Designing a minibinder against a bacterial very short patch repair endonuclease

The target is the bacterial very short patch repair endonuclease, with the sequence: MDTVDKQTRSNIMSSVGQKDTGPEKILRSALHRHGLRYRLHDRTLPGSPDLIFPRYKTAVFVHGCYWHSHGCYRSTVPKTRLEFWTDKFKANKVRDQRKNDLLLDAGWRVLVVWECALVGKSSFPFDKIASKVVGWLNGNDNFGAIPC

The starting binder has the sequence: MSEEEKRERTNALLRLLASLHPALMRAAGGMSLFDFVRRRRGGDAERARDFLRRLAMIIEMIMDFKEEGASEAEIDELERKLRSFERAVRRLLQ

Computed backbone of the complex, before any changes:
């Protein structure tokens, strides 16, 4: 594999990895309507959380179900070259877990909000999104996901 | 099909995809590819995610075939996927 081929892949994957802002915008709108204070896009923390709740020392990641392998109806695995794709998604999961562990080791709580909670047929009603987050924040868990 | 012929076919698929991608990026005009696709005729966030997933799958399969080799049947299937994707790209760019 030569340098031009590697650059072509890199350019393409960079364009694919550009963040889908739709689910994150829905979450932010629900939090704003509820009056819950947060900060956006903290690049100084492991994994660059999409938002943080400083009062609760909580980092939030808004995950696409396909790329982060949620396992719900939105995360299908291609059947052609199954071993290749299984390994690829496993590597993504390991990377996500490492980011979570770094945050947890630094004393942060970690909350994952999956896109299927925010968009699509199984999403929570808009009015319930913030209460689900608040319910988790007020609990004692250091790591969790919505939906669980 | 010889191993050299399979390699040549796989390289041709890469060249085709490498020609489509800059055209998409030029059409997006500084907009993210996701937002560009989402805003096109009949587009929505779900269709944009599917389009980008297809693009990622095709490039990763091409790279895997170049690194690990592939059967003729696998190359045939990838070529069909890429030609279908090419048609989708052309529709977006119209």
């Amino acid at each position: 594999m030569d340098t031009v081929d590697k650059q072509t892949r890199s350019n393409i994957m960079s364009s694919v990895g550009q963040k889908d802002t739709g689910p994150e915008k829905i979450l932010r709108s629900a939090l704003h309507r509820h009056g819950l204070r947060y900060r956006l896009h903290d690049r100084t923390l492991p994994g660059s959380p999409d938002l943080i709740f400083p009062r609760y020392k909580t980092a939030v990641f808004v995950h696409g179900c396909y790329w982060h392998s949620h396992g719900c109806y939105r995360s299908t695995v291609p059947k052609t070259r199954l071993e290749f794709w299984t390994d690829k998604f496993k590597a993504n999961k390991v990377r996500d877990q490492r980011k979570n562990d770094l945050l947890l080791d630094a004393g942060w709580r970690v909350l994952v909000v999956w896109e299927c909670a925010l968009v699509g047929k199984s999403s929570f009603p808009f009015d319930k999104i913030a209460s689900k987050v608040v319910g988790w924040l007020n609990g004692n868990d250091n790591f969790g996901a919505i939906p669980c | 099909m010889s191993e050299e012929e399979k390699r040549e076919r796989t390289n041709a698929l890469l060249r085709l995809l490498a020609s489509l991608h800059p055209a998409l990026m030029r059409a997006a005009g500084g907009m993210s590819l996701f937002d560009f696709v989402r805003r096109r005729r009949g587009g929505d966030a779900e269709r944009a995610r599917d389009f980008l997933r297809r693009l990622a799958m095709i490039i990763e399969m091409i790279m895997d075939f170049k690194e690990e080799g592939a059967s003729e049947a696998e190359i045939d299937e990838l070529e069909r996927k890429l030609r279908s994707f090419e048609r989708a790209v052309r529709r977006l760019l119209q």

All structures and binding effects described here come from computation, and none has been measured.

Q: The starting design serves as the first reference. Its E77, in helix 4, only grazes target T80. What does E77Y do?

A: The substitution is predicted to be neutral, and the reference stands. The tyrosine rests against target T80, while binder R53 gains contact with target W67 and binder M61 loses contact with target R81. These small changes may simply offset one another.

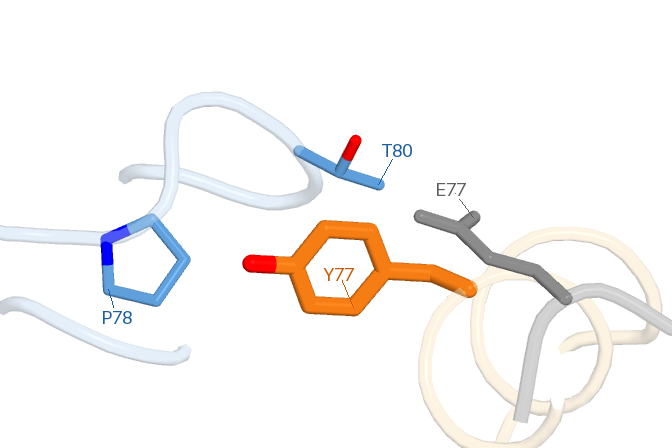
E77Y near target P78 and T80, with the old side chain in gray, the new one in orange and target residues in blue. Here and below, any dashes link polar atoms that lie close in one sampled model; the description keeps to bonds found in a majority of the models.

Q: Binder F34, in helix 2, lies against target D20. Binder E60, in helix 3, forms salt bridges with target R9 and K88 and touches M13 and F84. How does F34M+E60D fare?

A: The pair is predicted to impair binding and is dropped. The variant cannot be placed on the target with confidence, so its contacts are unknown. Aspartate may be too short to span the salt bridges, or methionine may replace the ring poorly; this step cannot separate the two.

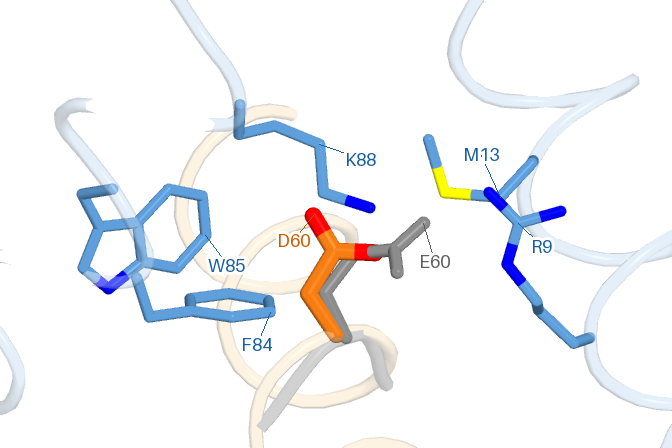
E60D, with the variant laid onto the earlier pose, among target R9, M13, F84, W85 and K88.

Q: Binder R49, in helix 3, forms salt bridges with target D20 and E115 and sits close to target R74. What follows from R49G?

A: The variant is a better predicted binder and becomes the reference. Glycine makes no lasting contact itself, but binder F34 shifts from target D20 to G22 and P23, and binder A45 reaches target V119, although binder I59 loses target M13. The arginine's bulk and its repulsion from R74 plausibly cost more than its salt bridges repaid.

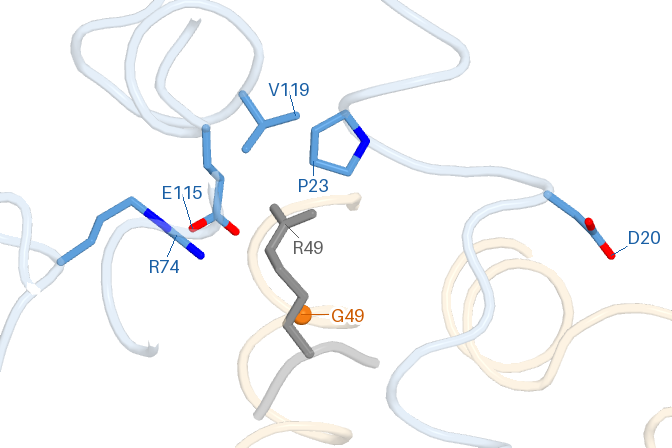
R49G with target D20, P23, R74, E115 and V119.

Q: Binder S32, in the loop before helix 2, brushes target Q18 and D20. What is the effect of S32T?

A: Predicted binding is essentially unchanged, so serine stays. Threonine settles against target Q18, while binder L52 loses contact with target V16. An extra methyl group seems to offer little beside these polar residues.

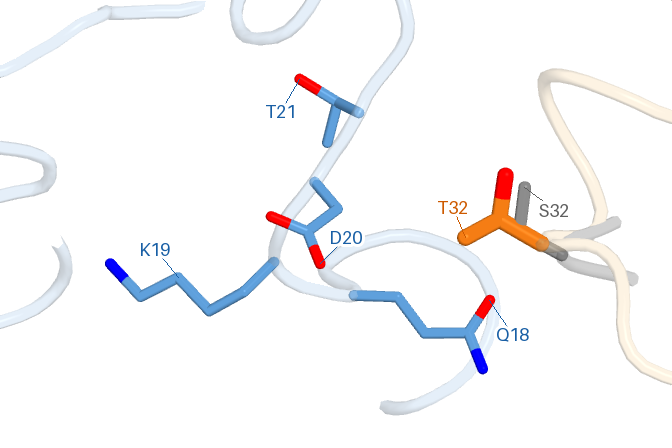
S32T beside target Q18, K19, D20 and T21.

Q: Binder E77 still has only a glancing contact with target T80. What happens when E77K reverses its charge?

A: This too is predicted to be neutral and is not kept. Lysine hardly touches T80 either, though a backbone hydrogen bond appears between binder L33 and target Q18. With acidic, basic and aromatic side chains performing alike, position 77 probably contributes little.

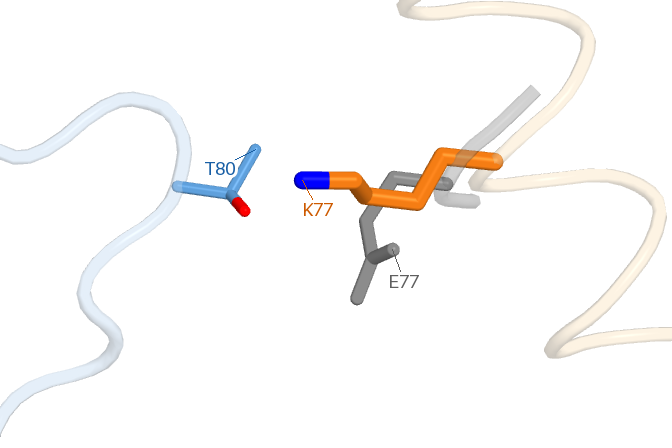
E77K next to target T80.

Q: Binder F34 now lies over target T21, G22 and P23, at the start of a target helix. How does F34W compare?

A: The substitution is predicted to improve binding and is carried forward. Tryptophan's contact centers on target G22, and binder L52 loses target V16. Glycine leaves the backbone exposed, which may suit a broad, flat ring, but the contacts alone do not account for the gain.

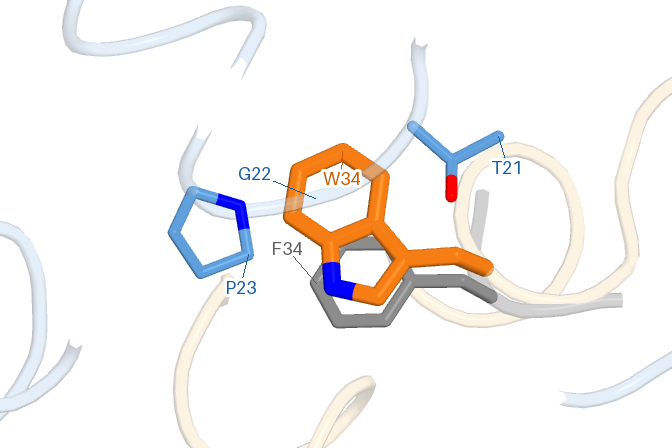
F34W over target T21, G22 and P23.

Q: Binder L33, in helix 2, rests on target S15. What does L33D bring about?

A: The variant is expected to be a much weaker binder and is discarded. Aspartate lies against target K25 instead of S15, and the salt bridge from binder D35 to K25 disappears. Binder A45 also loses target V119, and binder E46 no longer nestles against target R74. Replacing a hydrophobic side chain with a charged one probably disturbs how this whole end of the binder sits.

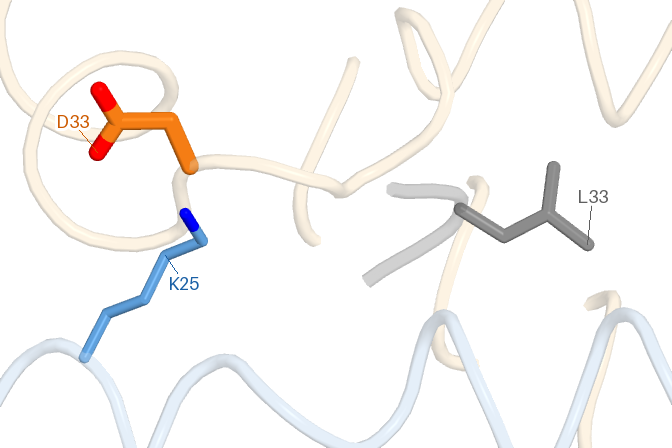
L33D near target K25, with the old binder laid onto the new pose.

Q: In helix 3, binder E46 forms a salt bridge with target R74 and touches G120, while binder A56 fits against target M13, V16 and W67. What is the result of E46I+A56S?

A: Together they are predicted to be strongly deleterious, and the reference is retained. Isoleucine keeps the G120 contact but cannot pair with R74. Serine keeps alanine's neighbors and adds a hydrogen bond to target W67, while binder E60 loses target W85. Either the missing salt bridge or a hydroxyl in a largely nonpolar site could be responsible.

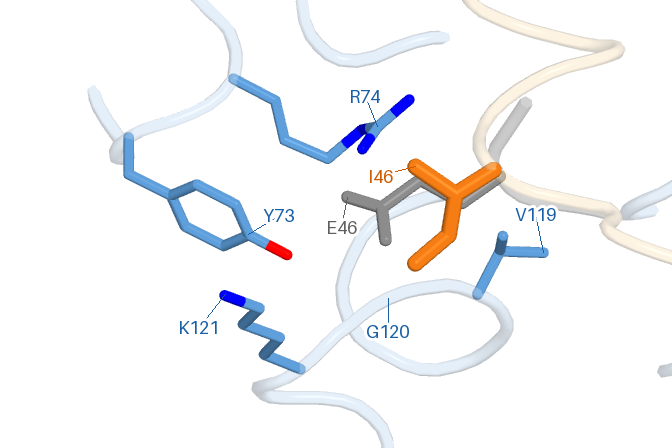
E46I with target Y73, R74, V119, G120 and K121.

Q: Binder L55, in helix 3, contacts I12 and V16 on a target helix. How does L55M turn out?

A: It is expected to give a stronger binder, which takes over as the reference. Methionine lies on target I12, and binder L52 picks up the contact with V16. The flexible, unbranched side chain may let the two helices fit together more comfortably while keeping the patch hydrophobic.

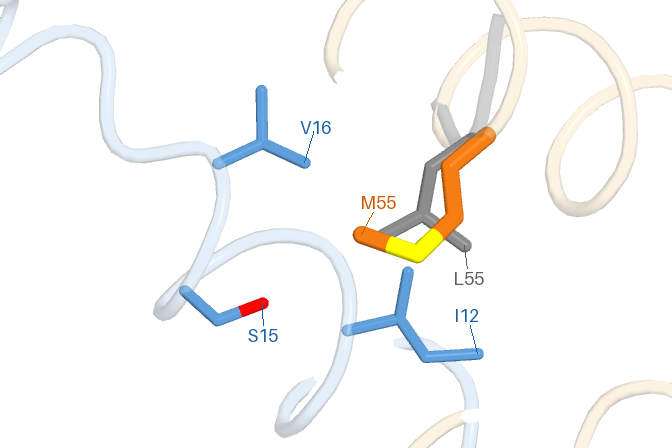
L55M against target I12, S15 and V16.

Q: Binder F65, near the end of helix 3, leans on R81 in a target loop. What does F65M do?

A: The variant is a far poorer predicted binder and is set aside. No reliable pose emerges, so contacts cannot explain the result. An aromatic face can be a good partner for arginine, and methionine may fail to replace it in this particular design.

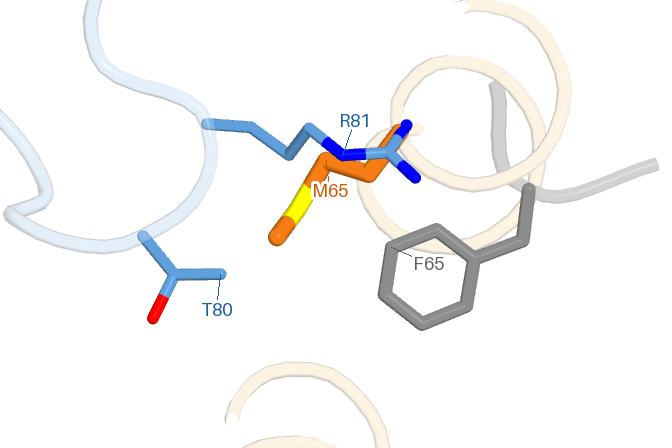
F65M, with the variant laid onto the earlier pose, near target T80 and R81.

Q: Binder T10, in helix 1, has no consistent contact with the target. What comes of T10I?

A: It is predicted to impair binding, so threonine remains. Isoleucine does not engage the target either, leaving no explanation at the interface. An indirect effect on the binder's own helix packing is possible.

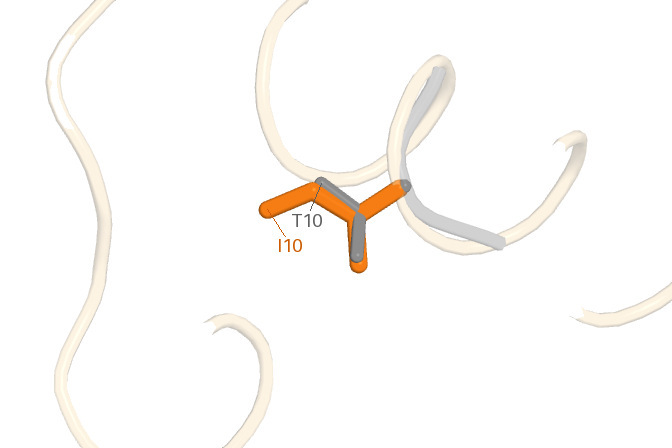
T10I, with no target residue close enough to be drawn.

Q: In the current reference, binder W34 touches target G22 and I26, and binder R53, in helix 3, lies along target Y66. How does W34F+R53Q fare?

A: The combination is predicted to impair binding severely and is not adopted. Phenylalanine contacts target G22 and P23 but not I26, and glutamine still touches Y66. Binder E46 gains a hydrogen bond to target Y73 and binder E74 presses against target R81, while binder E67 loses target M1. The earlier comparison at position 34 suggests that giving up tryptophan is part of the cost; the share due to R53Q is unknown.

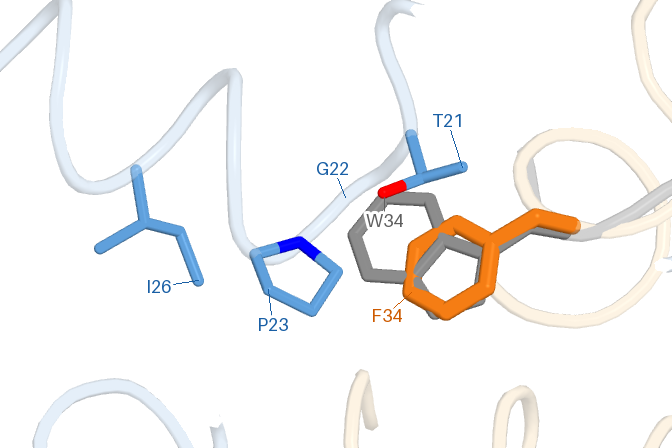
W34F with target T21, G22, P23 and I26.

Q: Binder G49 makes no lasting target contact, and binder G69, in the loop after helix 3, forms a backbone hydrogen bond with target R81. What is the effect of G49S+G69P?

A: The pair is predicted to be beneficial, and both substitutions enter the reference. Serine lightly touches target P23, R74, E115 and V119, and proline preserves the bond to R81. Binder E68 adds its own backbone bond to R81, binder E74 meets target T80 and binder H21 settles on target S15, while binder E60 loses target M13. Serine may steady the helix without arginine's bulk or charge, and proline may stiffen the loop, but neither can be credited alone.

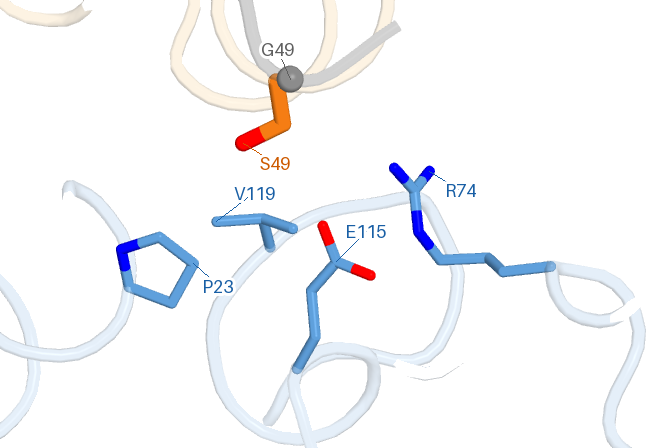
G49S among target P23, R74, E115 and V119.

Q: Binder E68, in that same loop, hydrogen-bonds to target R81 through its backbone. What does E68N change?

A: Predicted binding stays about level, and glutamate is retained. Asparagine makes the same backbone bond, which probably explains why the side chain's charge matters little here.

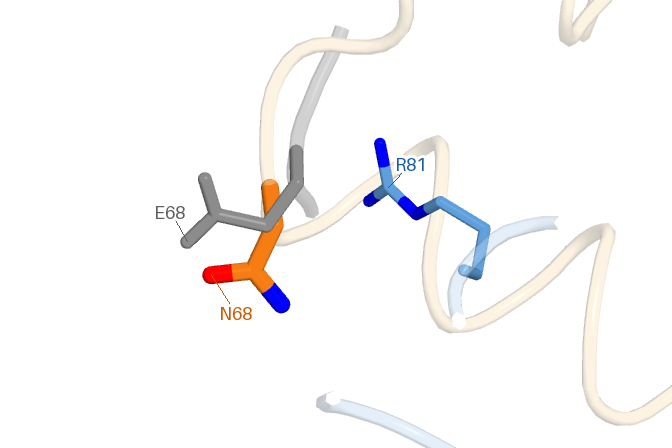
E68N beside target R81.

Q: Binder E60 pairs with target R9 and K88 and lies against F84 and W85. What follows from E60K?

A: The variant is expected to be a far weaker binder and is rejected. Lysine contacts target W67 and W85, but the salt bridges are gone, as is the backbone bond from binder E68 to target R81. A positive charge is probably repelled by the basic residues that held the glutamate.

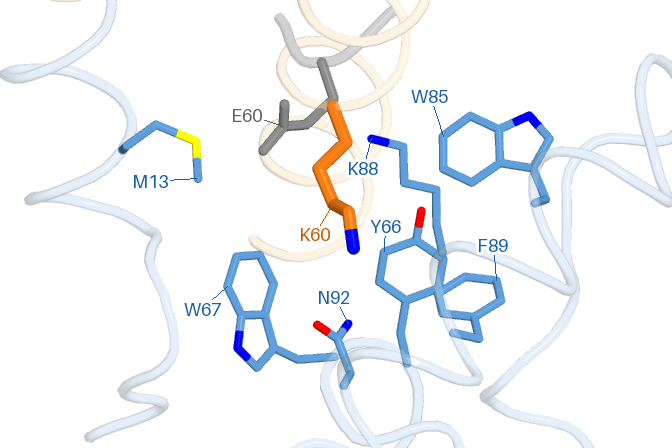
E60K with target M13, Y66, W67, W85, K88, F89 and N92.

Q: Binder A56 fits against target M13, V16 and W67, and binder F65 leans on target R81. How does A56G+F65M compare?

A: The pair is predicted to be neutral, leaving the reference in place. Glycine scarcely reaches alanine's partners, and methionine rests on R81. Binder I59 and E60 gain target M13, and E60 also gains W67, while binder M25 loses target S15 and binder M61 loses R81. Since F65M alone was so damaging in the earlier prediction, its effect seems to depend on context. Either A56G or the intervening G49S+G69P could compensate.

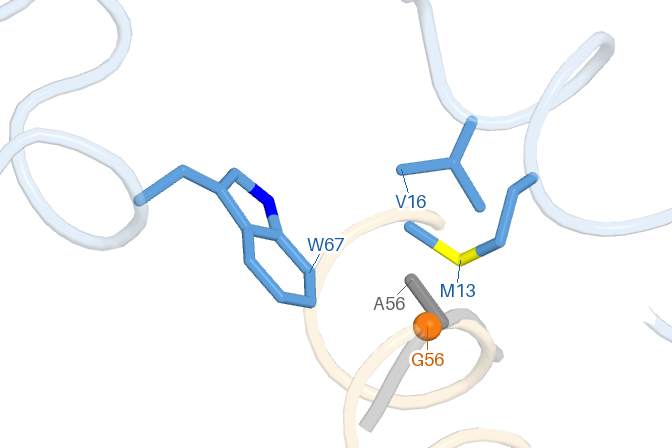
A56G facing target M13, V16 and W67.

The best design overall differs from the start by F34W+R49S+L55M+G69P. It is a much better predicted binder, with a confidently modelled interface, and its sequence is: MSEEEKRERTNALLRLLASLHPALMRAAGGMSLWDFVRRRRGGDAERASDFLRRMAMIIEMIMDFKEEPASEAEIDELERKLRSFERAVRRLLQ

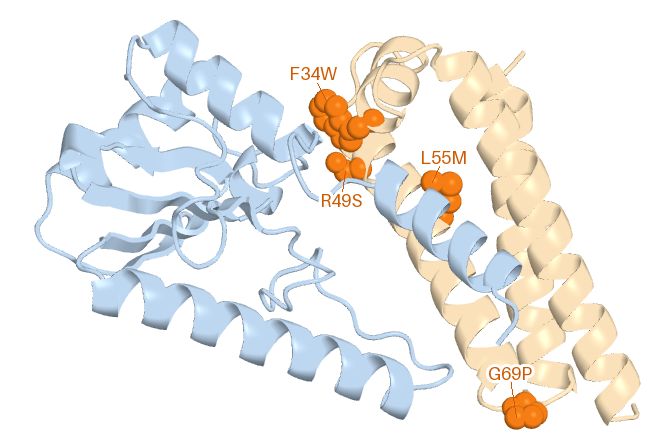
The whole final complex, with the target in pale blue, the binder in pale orange and the side chains that differ from the start as orange spheres.

The predictions favor a binder whose helix 3 lays nonpolar side chains along target I12, M13, V16, W67 and W85. Binder L52, M55, A56, M57, I59 and M61 fill this role, with methionine preferred to leucine at 55. In helix 2, they favor tryptophan at 34, over target G22 and I26, and leucine rather than aspartate at 33.

Around that core, the modelled interface pairs acidic binder residues with basic target ones: E60 with R9 and K88, E46 and D50 with R74, D64 and E74 with R81, and D35 with K25. Of these, only E60 was changed on its own, and its negative charge appears important. Target R81 also takes backbone hydrogen bonds from binder positions 68 and 69, where proline fits, and rests against binder F65, the safer choice at that position. Position 49 does best with a small, uncharged side chain, while the substitutions tried at 32, 68 and 77 make little predicted difference.

The predictions argue against arginine at binder position 49, lysine at 60, aspartate at 33 and isoleucine at 10, and against the pairs F34M+E60D, E46I+A56S and W34F+R53Q.